Our target was the proteinase inhibitor I36 SMPI, from Streptomycetaceae. The site lay across several strands and their neighboring loops, mixing aromatic rings and prolines with charged side chains. Every structure and effect described here was computed, not measured.

The target sequence was: MRTTTPATMLTAATLAAATVLLPTAAPAAGAAAVPRGTCGPGELCLWGKPDYRGARQTHELFRVEIQNCVPLPPGTDAQSLVNRLGRPVTTYQSDECEETGEFETYPGDGTWIPQSPHRVRAFKVWER

The starting design, a 63-residue minibinder, was: DADELRRREAKIYSKALADDLGIDYEDAFKDFARRASNGGLPPDDPDFQTSLYYYLRWLKRRQ

Computed backbone of the complex, before any changes:
Amino acid sequence: MRTTTPATMLTAATLAAATVLLPTAAPAAGAAAVPRGTCGPGELCLWGKPDYRGARQTHELFRVEIQNCVPLPPGTDAQSLVNRLGRPVTTYQSDECEETGEFETYPGDGTWIPQSPHRVRAFKVWER
Amino acid sequence: DADELRRREAKIYSKALADDLGIDYEDAFKDFARRASNGGLPPDDPDFQTSLYYYLRWLKRRQ
């Protein structure tokens, strides 16, 4: 009966005060969205991963030969793309633009593709 | 203008495609909007509706 003191004090002192260290939340590091201008007018942009992630390559309209197969560099492929060339683009699973593999055609009026249905290894640019 | 006409047509085709697939257009729209924002494409952009159509085509291929 002599140790009445302080079970209550421990309760009061402890728990209310100890929780004040909220970590400064680092912003959740979702990869920042790429700006619209990352793929500008007159460009075809391809990324190695879905959702515009990984190694990016850019192809400009004035540098590509219309209707010719343009293979991606050896050992590379793409899984997301933006077509802002102003021309239709066909993407191919074949690195020789063979239509025996998968392919898809995207219009030239601005197409944002977060996930290609195939790994892109080559493309063609069409006049229309 | 021609861009506005294209957007309206793409939206019509997207709704028809979602119905054909048996998926909810609004759910596909929200899912695509989240992924498109990663590429800097907001829902009111003239390029959004065409891009959504190709997203629905991709969803169809997964079936």
């Amino acid at each position: 009966m002599r140790t009445t003191t302080p079970a209550t004090m421990l309760t009061a002192a402890t728990l209310a005060a100890a929780t004040v260290l909220l970590p400064t939340a680092a912003p959740a590091a979702g990869a920042a969205a790429v700006p619209r201008g990352t793929c500008g007018p007159g460009e075809l942009c391809l990324w190695g991963k879905p959702d515009y992630r990984g190694a990016r390559q850019t192809h400009e309209l004035f540098r590509v030969e219309i209707q010719n197969c343009v293979p991606l560099p050896p050992g590379t492929d793409a899984q997301s793309l933006v077509n802002r060339l102003g021309r239709p683009v066909t993407t191919y699973q074949s690195d020789e633009c063979e239509e025996t593999g998968e392919f898809e055609t995207y219009p030239g009026d601005g197409t944002w593709i977060p996930q290609s249905p195939h790994r892109v290894r080559a493309f063609k640019v069409w006049e229309r | 203008d021609a861009d506005e006409l294209r957007r309206r047509e793409a939206k019509i085709y997207s709704k028809a495609l979602a119905d054909d697939l048996g998926i909810d257009y609004e759910d596909a729209f929200k899912d695509f909007a989240r992924r498109a924002s990663n590429g800097g494409l907001p829902p009111d952009d003239p390029d959004f509706q065409t891009s959504l159509y190709y997203y629905l085509r991709w969803l169809k291929r997964r079936q």

The binder met the target mainly through its second and third helices and the loop between them. Facing it were the target's Y106, P107, W112, P114 and P117, along with R36, D51, E104 and D109. Each variant carried mutations in the binder and was compared with the parent, meaning the best design up to that point.

We begin with N38L/W58L. In helix 2, N38 made a backbone hydrogen bond with the target's V34, and in helix 3, W58 rested against the target's Q115 and P117. With this pair, the binder was predicted to bind better, and the variant became the parent. L58 covered the same residues as the tryptophan had, while L38 kept the backbone bond and also leaned on the target's D51. That added packing may have helped, though this variant alone could not divide the credit.

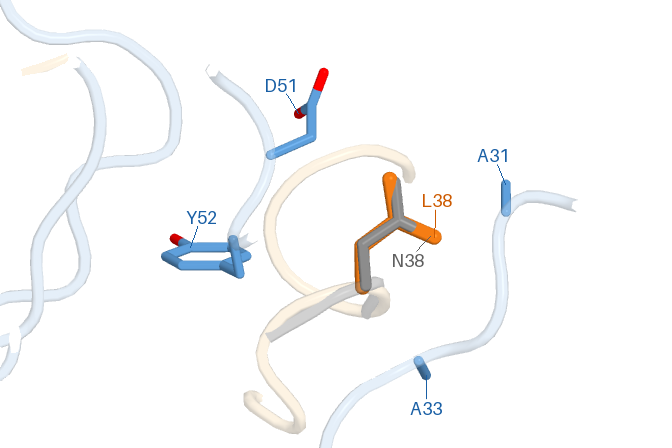
N38L is shown near target A31, A33, D51 and Y52, with the old side chain gray, the new one orange and target residues blue. The close-ups each come from a single predicted structure, whose polar contacts are dashed; the description keeps to bonds found in a majority of the models.

In R6K/S51E, the helix 1 arginine had formed a salt bridge with the target's D109. S51, in helix 3, had nestled against the target's W112 and hydrogen-bonded to its backbone. Once both were replaced, the predicted interaction weakened sharply, and no reliable placement of the binder emerged. Lysine preserves the positive charge, so suspicion fell more on glutamate, which is long and charged for a spot occupied by serine.

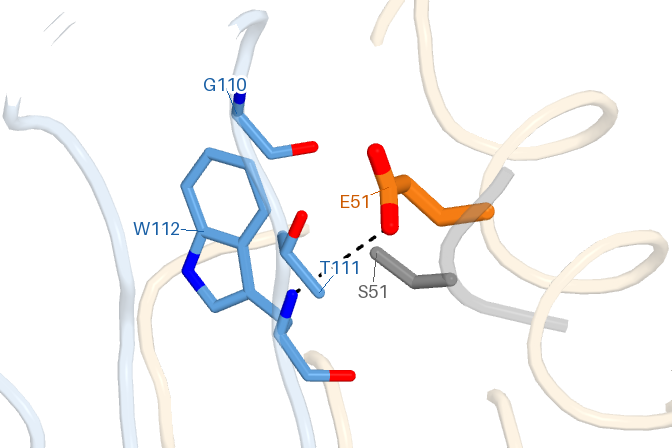
S51E is shown with target G110, T111 and W112.

D1S changed the binder's first residue, which had no lasting contact with the target. Against the parent, the prediction came out about equal, so the parent stayed. Serine also remained out of contact, and the charge at this end seemed to matter little.

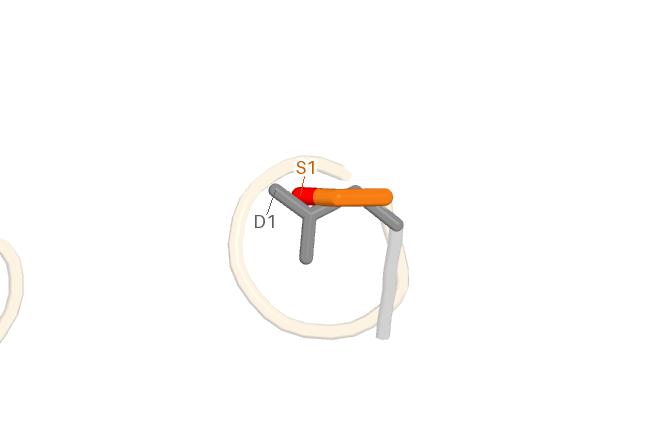
D1S is shown with no target residue near enough to draw.

L41I altered the loop between helices 2 and 3, where leucine lay against the target's W112. With this mutation, the binder was expected to bind far worse. Isoleucine still touched W112, but the backbone bonds from binder L38 and G40 to target V34 disappeared, as did the salt bridge from binder D45 to target R36. Isoleucine branches right beside the backbone, and that shape probably disturbed the loop. An apparently conservative swap can cost the neighbors their contacts.

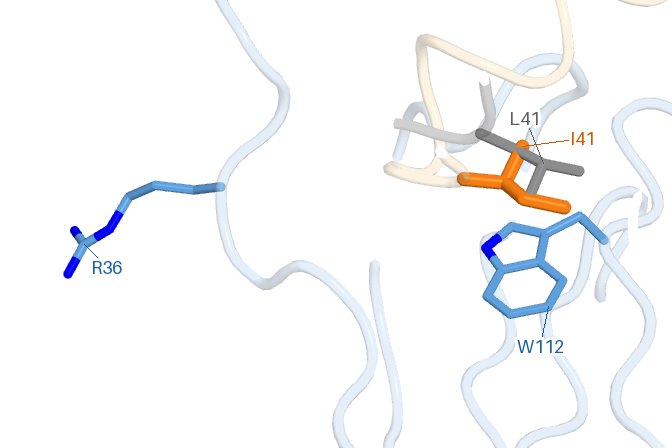
L41I is shown with target R36 and W112.

L41V/R62E changed the same leucine on target W112, together with a helix 3 arginine that only grazed the target's Q115. When these were applied, the modelled interaction became much weaker, with no dependable binding arrangement. Valine branches as isoleucine does, so it may have upset the loop in the same way, although the charge reversal could also have contributed.

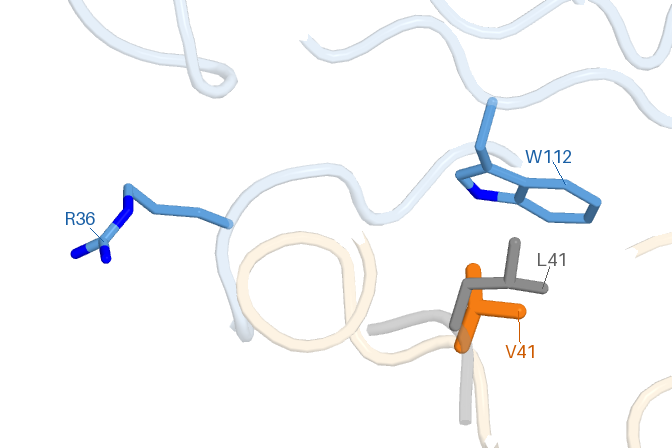
L41V is shown with target R36 and W112.

R35E/R57L replaced two arginines. R35, in helix 2, had paired with the target's D51, lain against its P114 and hydrogen-bonded to that proline's backbone. R57, in helix 3, had paired with the target's E104. Relative to the parent, the prediction was far worse, and the complex could not be modelled with confidence. Neither replacement can form a salt bridge with an acid, and binder E35 would presumably repel target D51.

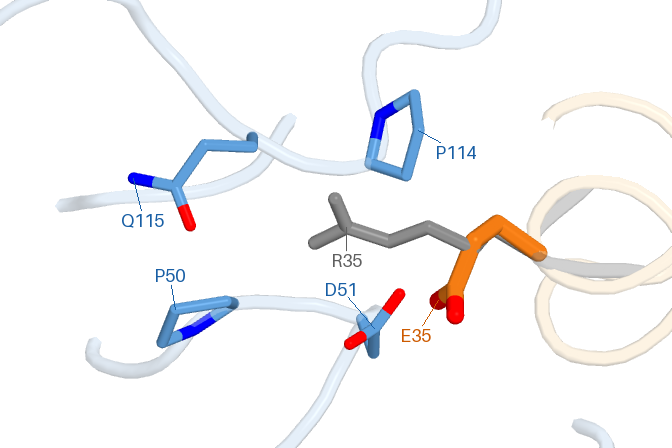
R35E, with the variant overlaid on the earlier design's pose, is shown with target P50, D51, P114 and Q115.

A10G removed a methyl group from helix 1, at a position with no persistent target contact. With that change, the binder was predicted to bind better, and it became the new parent. Glycine made no steady contact either, and since it usually destabilizes helices, neither the contacts nor the usual rules explained the gain.

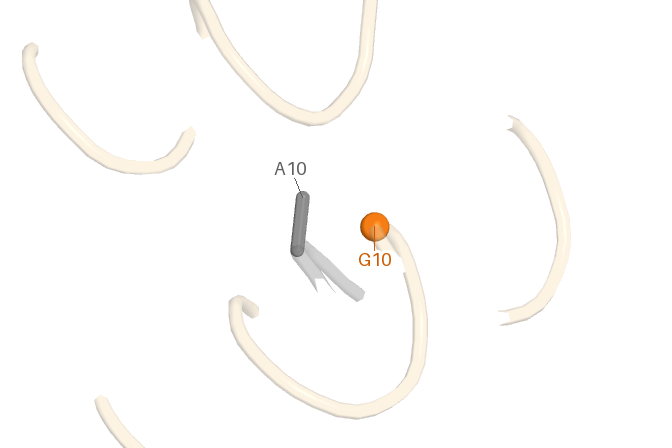
A10G is shown with no target residue within drawing range.

S51E/R61F changed two residues in helix 3. S51 had held the target's W112 through packing and a hydrogen bond to its backbone, while R61 had bridged to the target's E104 and lain along its P117. With both in place, the computed interaction weakened greatly, leaving no trustworthy pose. Phenylalanine cannot supply the salt bridge. This was also another poor result involving S51E, consistent with crowding beside W112, though that mutation was never tested alone.

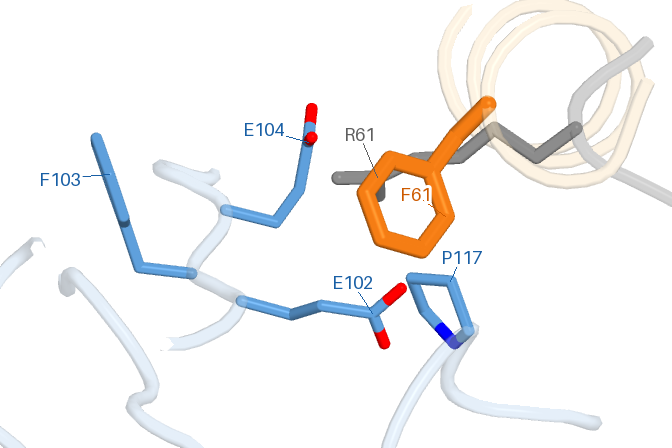
R61F, with the variant overlaid on the earlier design's pose, is shown with target E102, F103, E104 and P117.

L38N restored the original asparagine in helix 2, where leucine was now touching the target's D51 and Y52. Compared with the parent, predicted binding was worse, so leucine stayed. Asparagine made the backbone bond to target V34 and touched Y52, but no longer packed against D51. This isolated a benefit from L38, plausibly because its nonpolar side chain fitted more fully against that target loop.

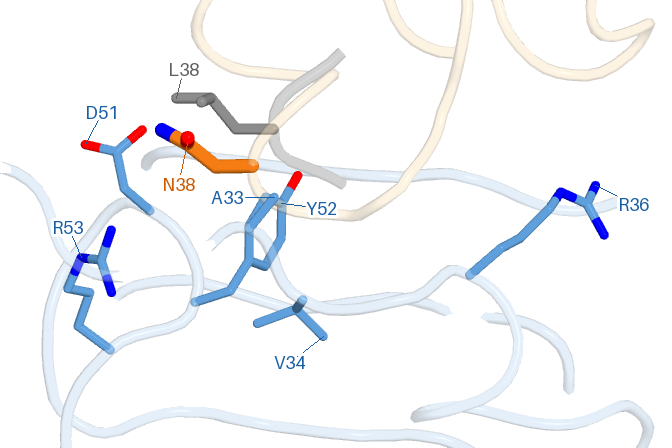
L38N is shown with target A33, V34, R36, D51, Y52 and R53.

R35S/T50M replaced the arginine spanning the target's D51 and P114, plus a helix 3 threonine that just brushed the target's P107. With these mutations, the binder was expected to bind far less well. S35 still touched P114, but offered D51 a hydrogen bond in place of the salt bridge. M50 found no steady partner, and binder L58 traded target Q115 for E104. The missing positive charge was a likely cause, although methionine could have shared the blame.

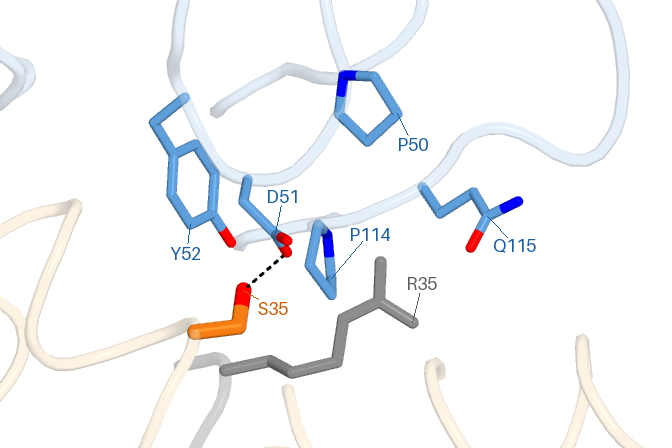
R35S is shown with target P50, D51, Y52, P114 and Q115.

D47N neutralized a helix 3 aspartate that, in this parent, sat against the target's G110 and W112. When it was applied, the predicted interaction was essentially unchanged, and the parent was kept. Asparagine is nearly the same shape and made the same contacts, suggesting that the negative charge was dispensable here.

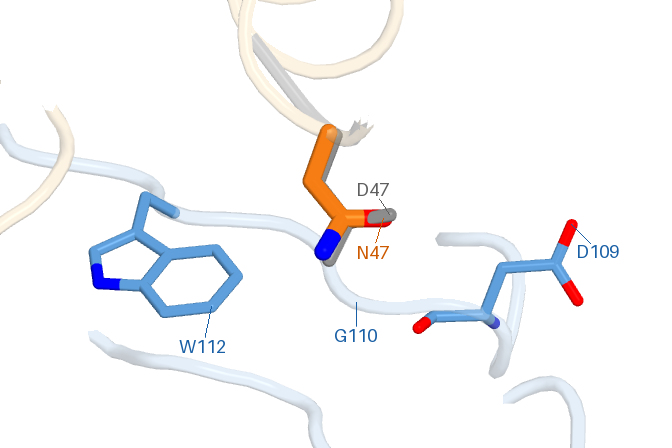
D47N is shown with target D109, G110 and W112.

D47V/R57E changed that aspartate on target G110 and W112, along with the arginine paired with target E104. Set against the parent, the prediction was worse. V47 kept the packing and also reached the target's D109, whereas E57 had no lasting contact. Turning an attraction to E104 into a likely repulsion was the simplest explanation, but valine's own effect remained unknown.

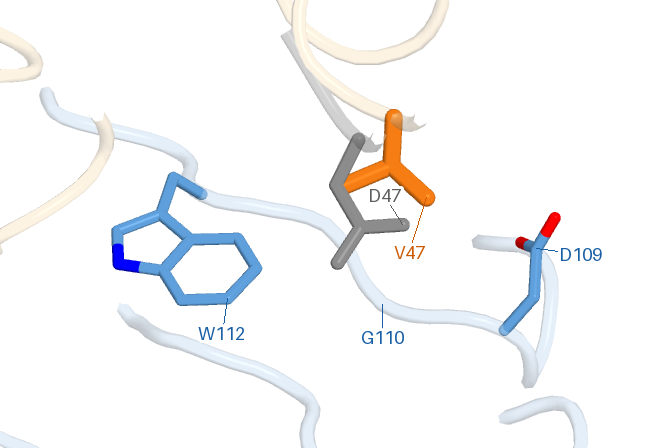
D47V is shown with target D109, G110 and W112.

In R6L/Y54D, the arginine had only lightly touched the target's D109 in this parent, while the helix 3 tyrosine had spread across the target's E104, Y106 and P107. With both changed, binding was predicted to be far worse, and no convincing complex formed in the model. Aspartate gives up a broad ring and brings a negative charge near E104, which made Y54D the likelier cause.

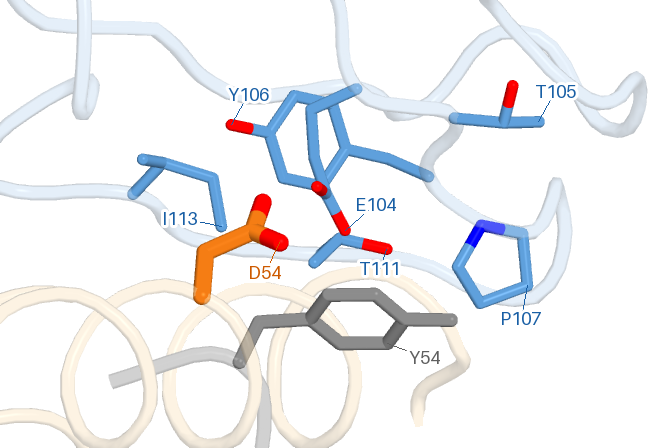
Y54D, with the variant overlaid on the earlier design's pose, is shown with target E104, T105, Y106, P107, T111 and I113.

R57K replaced the helix 3 arginine that formed a salt bridge with the target's E104. After this swap, the modelled interaction held about steady, and the parent remained. Lysine made the same bridge. Taken with the variants carrying leucine or glutamate here, this suggested that positive charge mattered more than which residue supplied it.

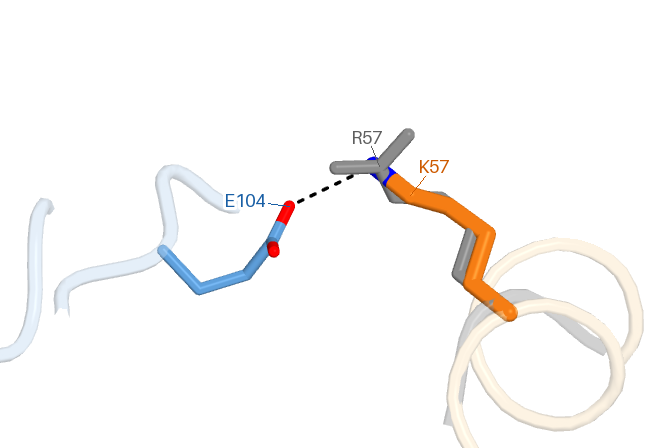
R57K is shown with target E104.

R6D/R35I changed the arginine skimming target D109 and the one engaging target D51 and P114. Beside the parent, the prediction was far worse. D6 made no steady contact, and I35 kept P114 but lost the salt bridge. Elsewhere, binder D47 gained a hydrogen bond to target W112, and binder Y54 reached target T111 and I113. Meanwhile, binder L38, G39 and Y55 let go of target Y52, W112 and P114, respectively. The binder had apparently shifted, perhaps for lack of its anchor on D51, and the new contacts did not compensate.

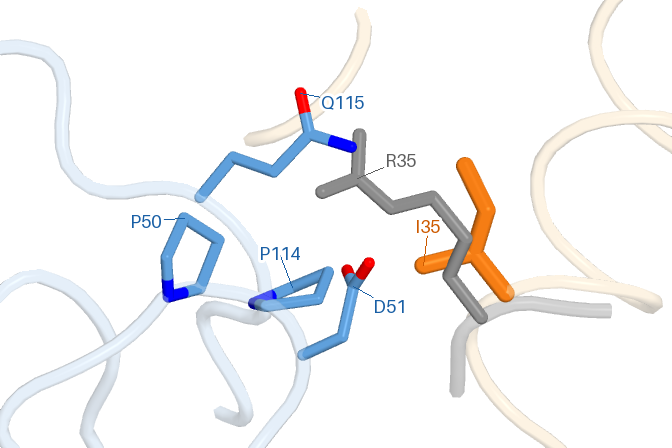
R35I is shown with target P50, D51, P114 and Q115.

S14A replaced a helix 1 serine that had no regular contact with the target. With this mutation, the binder was predicted to bind better, and the variant was carried forward. Alanine made no steady contact either, and binder L38 even lost its touch on target Y52, so the contacts did not explain the result. Alanine favors helices more than serine does and may have steadied the fold.

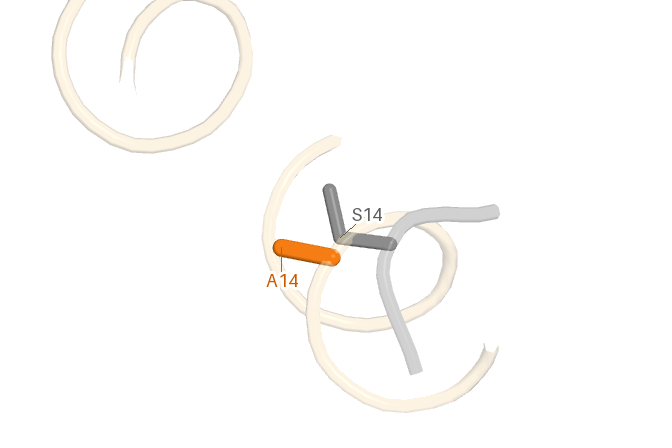
S14A is shown with no target residue close enough to draw.

That was the best design overall. It carried A10G/S14A/N38L/W58L, had a confidently modelled interface and was predicted to bind far better than the starting design.

Its sequence was: DADELRRREGKIYAKALADDLGIDYEDAFKDFARRASLGGLPPDDPDFQTSLYYYLRLLKRRQ

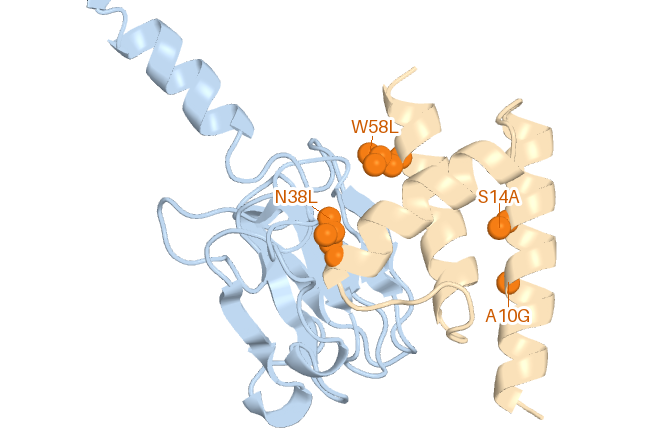
The whole final complex is shown with the target pale blue, the binder pale orange and side chains that differ from the start as orange spheres.

So what did this target want? The predictions favored a snug center around its W112, with leucine at binder position 41, a small serine at 51, and aspartate or asparagine at 47. The binder's backbone at 38 and 40 held target V34, and leucine was preferred to asparagine at 38. Aromatic binder residues covered the surrounding surface, Y54 on target Y106 and P107, and F32 and Y55 on target P114, while leucine sufficed at 58 against target Q115 and P117.

Around that center, the favored design matched charges. Binder R35 met target D51, R61 and either arginine or lysine at 57 met target E104, R6 met target D109, and D45 and D47 met target R36. Away from the interface, glycine at 10 and alanine at 14 were preferred, for uncertain reasons.

The predictions argued most directly against a side chain that branches beside the backbone at binder position 41. From paired mutations, and so less firmly, they also argued against removing the positive charge at 35, 57 or 61, or placing an acid at 51 or 54.